# Mutating an antibody Fv against DddL

The target was the putative dimethylsulfoniopropionate lyase DddL from Cereibacter sphaeroides.

Target sequence: MHSLSERVEQLRLNDCPDWLYLLHEFDALYRQGSDGGSRPIRTHRKRVRDSLALIVEANPAVNDRPPEVKPVTAHLGRALDLGERGAVQGMSRALARVAGRLTWEYGYEKVPKALARKYAYCEILGPRGPICAERLILGFVLFAPSTTYPQHSHKDIEESYISVAGAWSENDAAVHAPGSLILNRPGLEHRITTGDLSPCLLAYAWTGSEERLNQPGMKLSSPRKARIEKGI

Starting Fv, numbered sequentially along each chain: VH: EVQLVQSGAEVKKPGESLKISCKASGYSFTSYWINWVRQMPGKGLEWMGRIYPGDSDTNYAGKFKDQVTISADKSISTAYLQWSSLKASDTAMYYCARLYDSWGYFDYWGQGTLVTVSS VL: DIQMTQSPSSLSASVGDRVTITCRASQDISNYLNWYQQKPGKAPKLLIYDASNLETGVPSRFSGSGSGTDFTFTISSLQPEDIATYYCQQYDNRPWTFGQGTKVEIK

The two are predicted to dock like this:
Amino acid sequence: MHSLSERVEQLRLNDCPDWLYLLHEFDALYRQGSDGGSRPIRTHRKRVRDSLALIVEANPAVNDRPPEVKPVTAHLGRALDLGERGAVQGMSRALARVAGRLTWEYGYEKVPKALARKYAYCEILGPRGPICAERLILGFVLFAPSTTYPQHSHKDIEESYISVAGAWSENDAAVHAPGSLILNRPGLEHRITTGDLSPCLLAYAWTGSEERLNQPGMKLSSPRKARIEKGI
Amino acid sequence: EVQLVQSGAEVKKPGESLKISCKASGYSFTSYWINWVRQMPGKGLEWMGRIYPGDSDTNYAGKFKDQVTISADKSISTAYLQWSSLKASDTAMYYCARLYDSWGYFDYWGQGTLVTVSS
Amino acid sequence: DIQMTQSPSSLSASVGDRVTITCRASQDISNYLNWYQQKPGKAPKLLIYDASNLETGVPSRFSGSGSGTDFTFTISSLQPEDIATYYCQQYDNRPWTFGQGTKVEIK
């Protein structure tokens, strides 16, 4: 008994079946529709899946983070219910198993007050954990109903969003259904608008080198920069 | 059609300044990194640095930092590579190349600019 | 800086021969490796990206494999138009670095 309480060994992914299950659902999510997209989308899906496979095989460290909530997280239960009834229900089930352990945060030092009540993100895999990785970031973004989120592209990062639950549109275009992938390519401006009846839950992936993903000035989203460009 | 068209060959003496150009067309110039790659006579390829014309952000390989200046003029969709004082060892072919995305490979290359520096 | 070492520096082979070029990185670069072809007097041309993906319009006789530190480029049946110098290039960390090149000739 004393030897177990004195153990300081690093927790690893293979010791964490709920996290491993969630990563298997990320792989499945990025496998869907892989034969039907444009070349940039197919290349991005493959990069995410290949990187994830290498990370999982390496049995990475898992560093628990204190759970944190944000105002928008009051919508998480409804989003998971919607997702379980939809096309990507496996992801919703996997996320539900760890929902109480998530660290919801904002990706920058300052966020507009109006937006702070309507969105947050959590990292699942990446440099900050809980599942440690250097060349891939996976996570979720949660939006309240009736949210407009101005996003700008990142010049050093390849980024995608996949709907898990809820309805949303990009740049006032057609409404995207769960399972749809949006690739945020360099130099493309994106504005996400969510429907007014339901919250919206997106899975995201960032691919890049350790240098790019670990840079102190690199944030998951930059609403301040997007606001400045939009204000003109 | 994406094209990168470089300025013509240059013959210079040590100590002279030089600015060579790479004019882009067929895509949104401000939305892609432009890279400079050196190839010394009979040698391989060396990445020198890059610029993001949208905000003029630059990165240099360490050996070229403070040796050259990379710049861009977005009003004419043109990137530049510049020396304040050429050396004989600057004799090389210089290519500009577009980065396909923020992370990946060089999908379009200029035809190259031969720079010869001799006494 | 990540060093990329190609082997061999040059080779001669007959039309129809299988050609293999190796590239070794000084540290783990995952699969963030590209292969370029450069014909005399021309700019480099991308053949393979992310270690194993064939660029559009590139003949299927070209292939790549590997991850981590050891990578292989193969021409399954050498053709006369394949005379060129071939370069590997990593894009895991800046500065982006190239192998020294492998010159391929027909005998």

Every structure and effect described here was computed by prediction, and none was measured.

## Step 1: heavy Ser31 to Thr, heavy Trp103 to Tyr, light Ser52 to Ile

With these mutations in place, the target was predicted to be engaged as poorly as before. Neither design could be placed reliably on it, so the start remained the parent sequence.

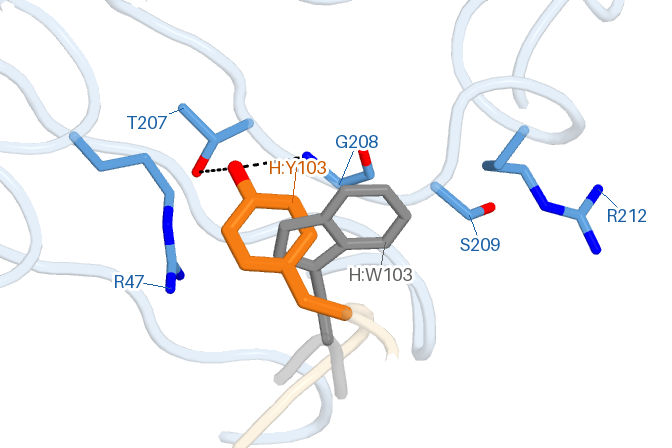
Heavy Trp103 to Tyr near target Arg47 and Thr207 to Ser209, with the old side chain gray, the new one orange and target residues blue. Dashes in these pictures mark polar contacts in a single prediction; the description keeps to bonds found in a majority of the models.

## Step 2: heavy Ser102 to Tyr, light Trp96 to Tyr

When the two tyrosines were modeled, the complex stayed just as poor. There was still no dependable binding geometry to interpret, and neither was kept.

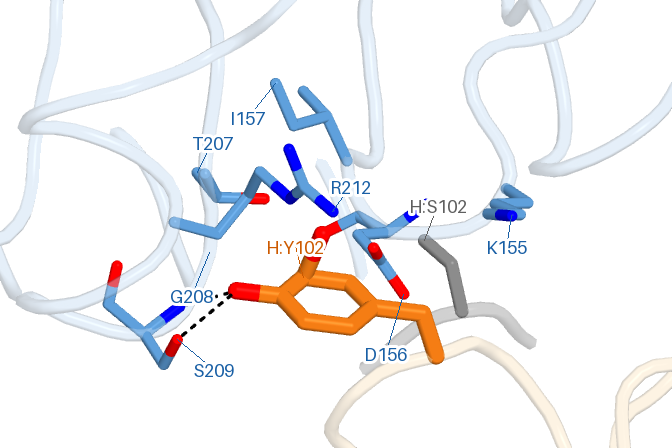
Heavy Ser102 to Tyr near target Lys155, Asp156 and Ile157.

## Step 3: heavy Ser31 to Tyr, light Asp50 to Glu, light Trp96 to Tyr

The computed verdict on this trio was stabilizing. A defined complex emerged, in which heavy Tyr31 lay against target Pro186 and Gly187, and light Glu50 formed a salt bridge with target Arg47. Light Tyr96 made no consistent contact. The ring against proline and the charge pair could both have helped, but neither was tested alone. This became the parent sequence.

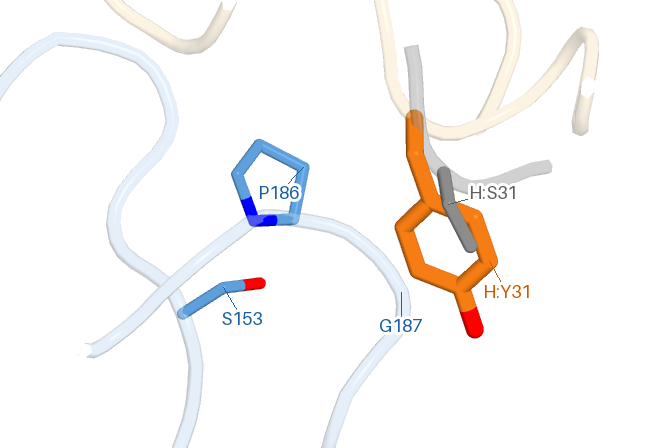
Heavy Ser31 to Tyr near target Pro186 and Gly187.

## Step 4: heavy Tyr100 to Trp, light Ser30 to Trp

The two tryptophans were expected to lower affinity. Heavy Tyr100 had only grazed the target, and light Ser30 had rested against target Arg135. The variant lost its defined placement, leaving no contacts to show which mutation was responsible, and was dropped.

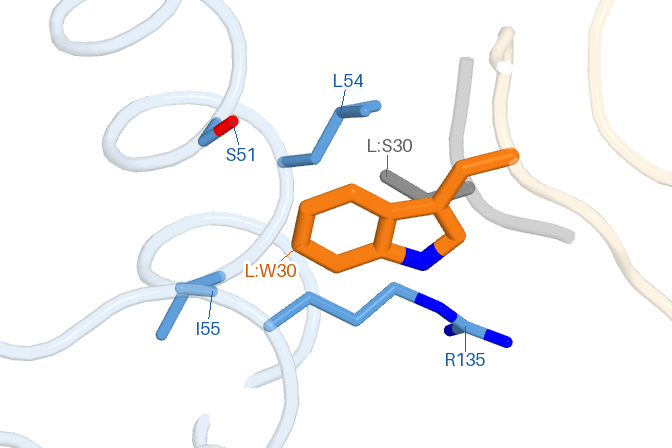
Light Ser30 to Trp near target Ser51, Leu54, Ile55 and Arg135.

## Step 5: heavy Tyr31 to Asn

With heavy Asn31 in place, predicted engagement about matched that of the parent sequence, which was retained. Asn still touched target Pro186 but not Gly187, whose backbone now hydrogen-bonded to heavy Tyr52. An aromatic ring at heavy 31 therefore seemed dispensable.

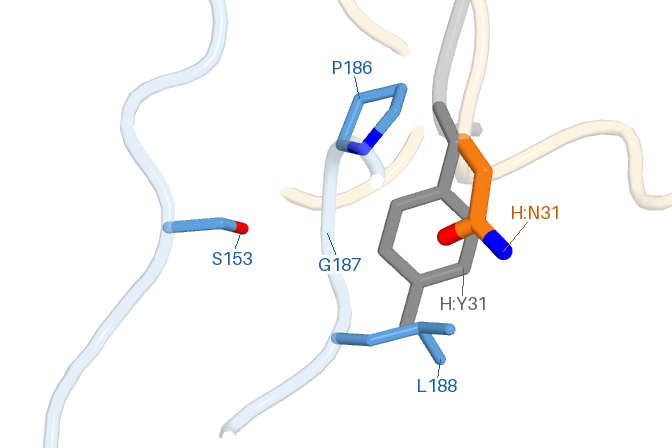
Heavy Tyr31 to Asn near target Pro186 and Gly187.

## Step 6: light Ser30 to Trp, light Asn31 to Tyr

When this CDR-L1 pair was modeled, the complex was greatly stabilized. Light Ser30 had touched only target Arg135, whereas Trp also covered Ser51, Leu54 and Ile55 on a target helix. Light Asn31 had touched only target Leu54, whereas Tyr also reached target Asp50 and hydrogen-bonded to Ser51 and the Arg47 backbone. Elsewhere, heavy Asp101 gained a salt bridge to target Arg47.

The large rings probably helped by burying the helix's hydrophobic side chains. Light Trp30 had also appeared in the setback of step 4, so either heavy Trp100 caused that loss or light Trp30 needed its new neighbor. Both mutations entered the parent sequence.

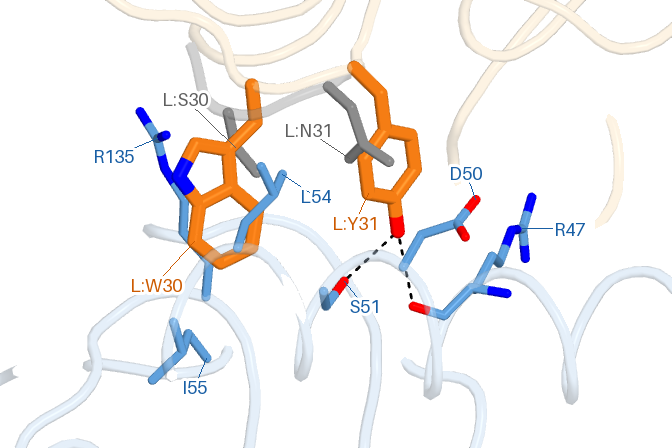
Light Ser30 to Trp and Asn31 to Tyr near target Arg47, Ser51, Leu54 and Ile55.

## Step 7: heavy Tyr100 to Met, heavy Ser102 to Arg, light Glu55 to Tyr

The predicted verdict here was destabilizing. Heavy Arg102 reached more of the target than Ser had, including Asn184 to Pro186. However, heavy Met100 lost the tyrosine's contact with target Arg185, and light Tyr55 gave up a salt bridge to target Arg39. Removing an acid and adding a base plausibly suited this arginine-rich surface poorly. The parent sequence stood.

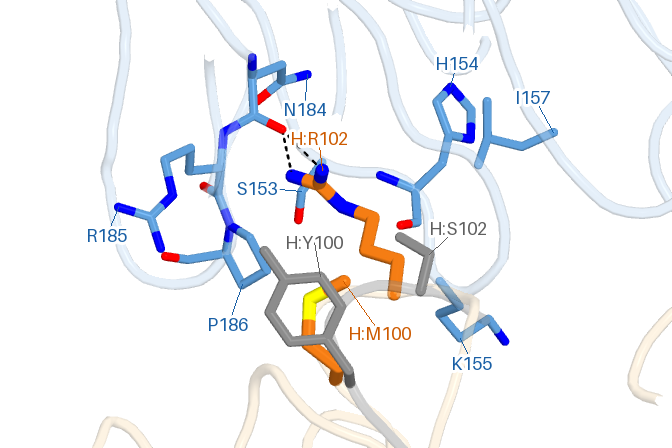
Heavy Ser102 to Arg and Tyr100 to Met near target His154, Asn184 and Arg185.

## Step 8: heavy Asp101 to Gln, light Trp30 to Leu

These mutations were expected to lower affinity sharply, and were discarded. No reliable complex remained. Neutral Gln could not replace the salt bridges from heavy Asp101 to target Arg47 and Arg185, and Leu offered the target helix less surface than Trp. Either loss might have explained the result.

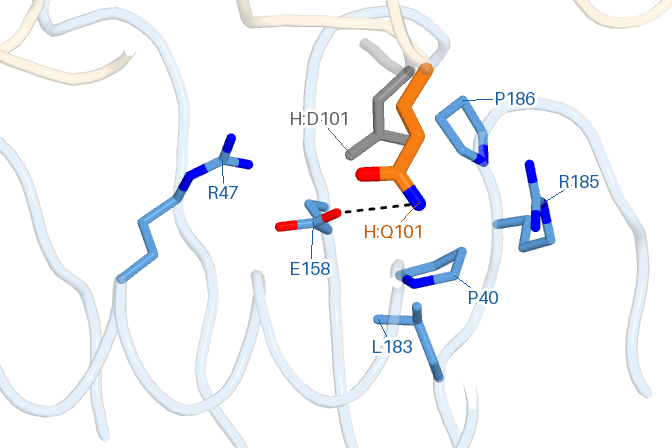
Heavy Asp101 to Gln near target Arg47, Glu158 and Arg185.

## Step 9: heavy Tyr31 to Ser, heavy Ser102 to Asn, light Glu50 to Asp, light Tyr96 to Trp

With these four in place, the target was predicted to be engaged better, and the variant became the parent sequence. Three of them undid step 3: heavy Ser31 still touched target Pro186, light Asp50 still paired with target Arg47, and light Trp96 made no lasting contact. Heavy Asn102 traded the serine's hydrogen bonds to the backbone of target His154, Asp156 and Ile157 for contact with Pro186, while heavy Asp101 lost its bridge to target Arg47. The contacts did not explain the gain.

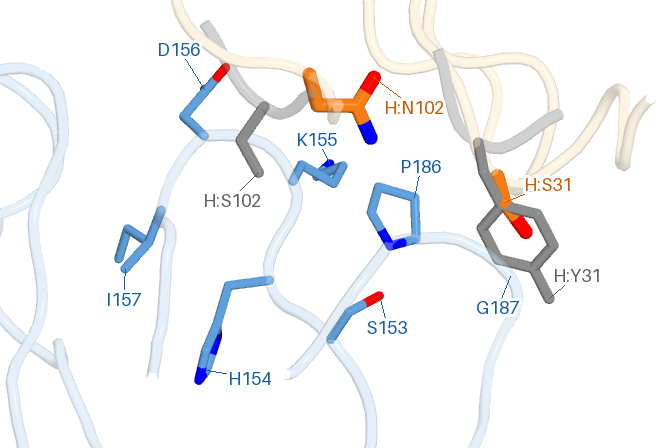
Heavy Ser102 to Asn and Tyr31 to Ser near target Asp156, Ile157 and Pro186.

## Step 10: heavy Asn102 to Lys, light Ser52 to Asp

When these charges were modeled, the complex was destabilized. Light Asp52 formed a salt bridge with target Lys46, which Ser had only brushed. Heavy Lys102 left target Pro186 for the stretch from Ser153 to Glu158, and heavy Asp101 lost its bridge to target Arg185. That loss may have outweighed the new contacts. Neither mutation was kept.

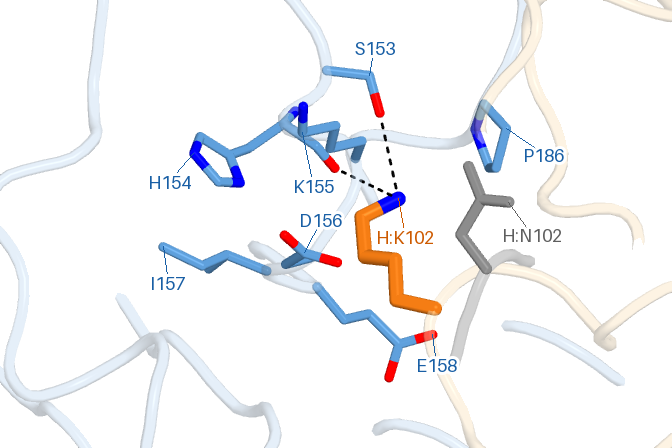
Heavy Asn102 to Lys near target Ser153 to Glu158 and Pro186.

## Step 11: heavy Arg98 to Lys, light Asn53 to Arg

The computed verdict was roughly neutral, leaving the parent sequence unchanged. Heavy 98 made no stable target contact with either side chain. Light Arg53 lay against target Lys46 as Asn had, apparently adding nothing useful.

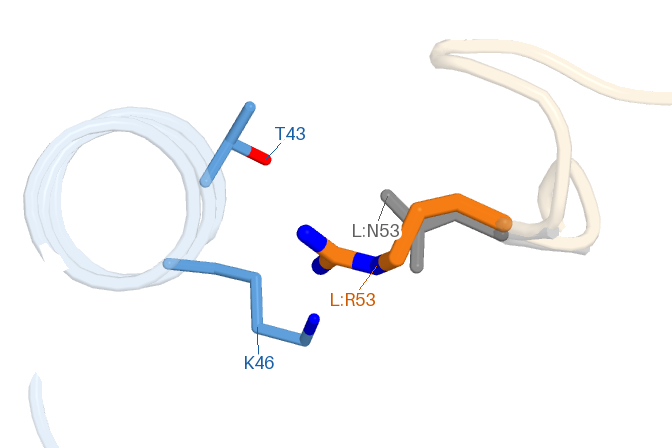
Light Asn53 to Arg near target Thr43 and Lys46.

## Step 12: heavy Asn102 to Asp, heavy Gly104 to Ser

This pair was expected to weaken binding greatly, and was rejected. Heavy Asp102 added contacts with target Lys155 and Asp156, and heavy Ser104 hydrogen-bonded to target Arg47, which Gly had scarcely reached. Yet heavy Ser31 and Tyr32 both lost target Pro186. An acid beside target Asp156, or the loss of glycine's flexibility, may have been costly.

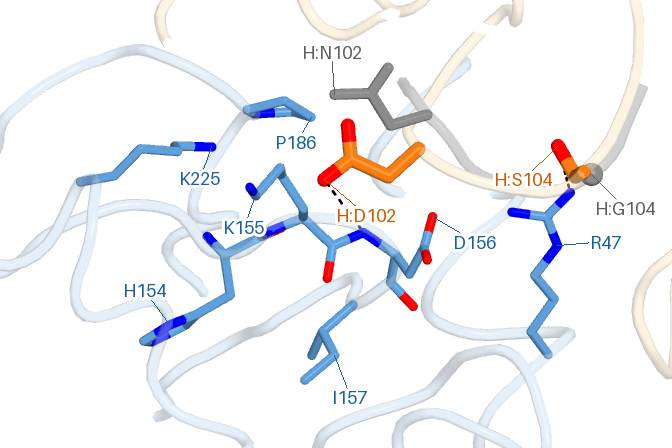
Heavy Asn102 to Asp and Gly104 to Ser near target Arg47, Asp156 and Pro186.

## Step 13: light Tyr32 to Gln

With light Gln32 in place, the target was engaged about as well in the model. Gln only skimmed target Arg135, where the ring had rested, suggesting that this contact was minor or offset by new CDR-H3 contacts with target Asp156. The parent sequence kept Tyr.

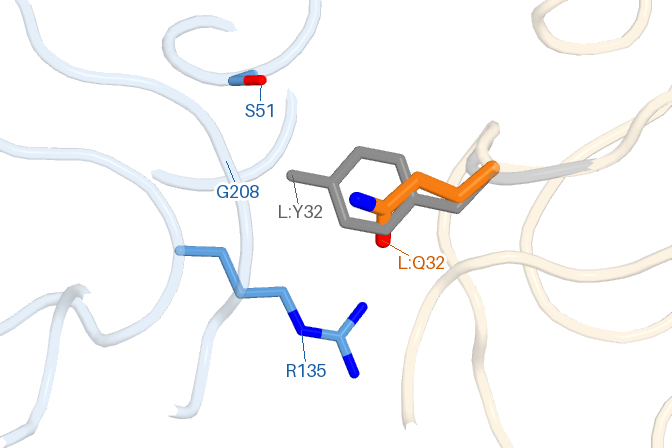
Light Tyr32 to Gln near target Arg135.

## Step 14: heavy Ser31 to Tyr, heavy Asn102 to Ser

When these reversals were modeled, the complex was about as stable, and they were not carried forward. Heavy Tyr31 regained target Gly187, and heavy Ser102 exchanged target Pro186 for backbone hydrogen bonds to Asp156 and Ile157. Since undoing the heavy half of step 9 cost little, that gain may have come from its light mutations.

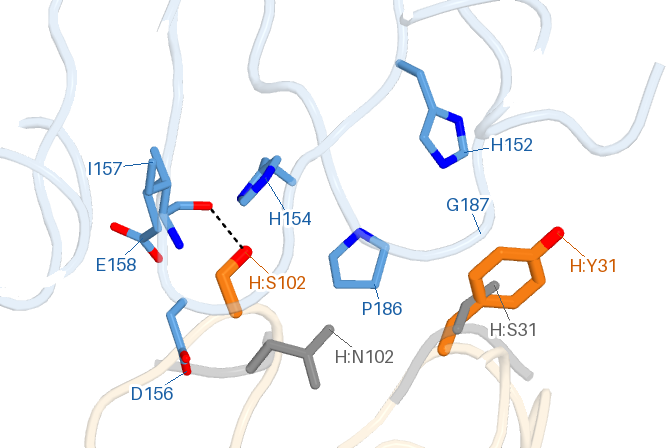
Heavy Asn102 to Ser and Ser31 to Tyr near target Asp156, Ile157, Pro186 and Gly187.

## What the target wanted from a binder

The best design came from step 9 and was predicted to bind far better than the start, with moderate confidence in its interface. Its net mutations were heavy Ser102 to Asn, light Ser30 to Trp and light Asn31 to Tyr.

Final sequence: VH: EVQLVQSGAEVKKPGESLKISCKASGYSFTSYWINWVRQMPGKGLEWMGRIYPGDSDTNYAGKFKDQVTISADKSISTAYLQWSSLKASDTAMYYCARLYDNWGYFDYWGQGTLVTVSS VL: DIQMTQSPSSLSASVGDRVTITCRASQDIWYYLNWYQQKPGKAPKLLIYDASNLETGVPSRFSGSGSGTDFTFTISSLQPEDIATYYCQQYDNRPWTFGQGTKVEIK

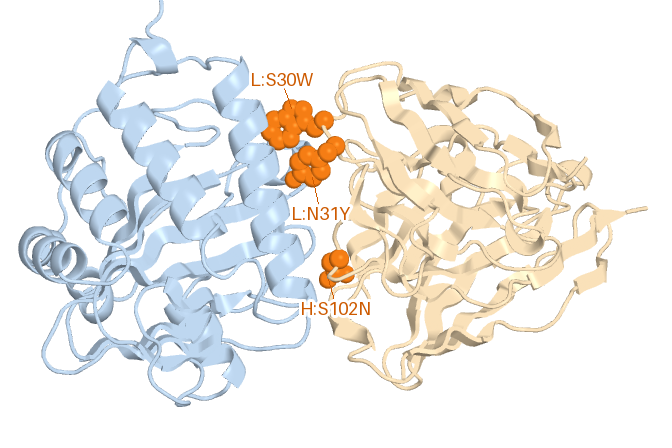
The final complex, with the target pale blue, the binder pale orange and side chains that differ from the start as orange spheres.

Above all, the predictions favored a pair of large aromatics at light 30 and 31, covering the target helix around Ser51, Leu54 and Ile55. They also favored designs with acids facing the target's bases: heavy Asp101 at Arg185, light Asp or Glu50 at Arg47, and light Glu55 at Arg39. Heavy Trp33, Arg50, Asp55 and Asp57 held target Lys155 and Asp156 in the model, but were never varied.

Heavy 102 did best with small, neutral, polar Asn or Ser, while heavy 31, light 32 and light 53 tolerated change. The predictions argued against a charge at heavy 102, removing the acids at heavy 101 or light 55, and replacing heavy Tyr100 or Gly104, although each of these was tested only alongside other mutations.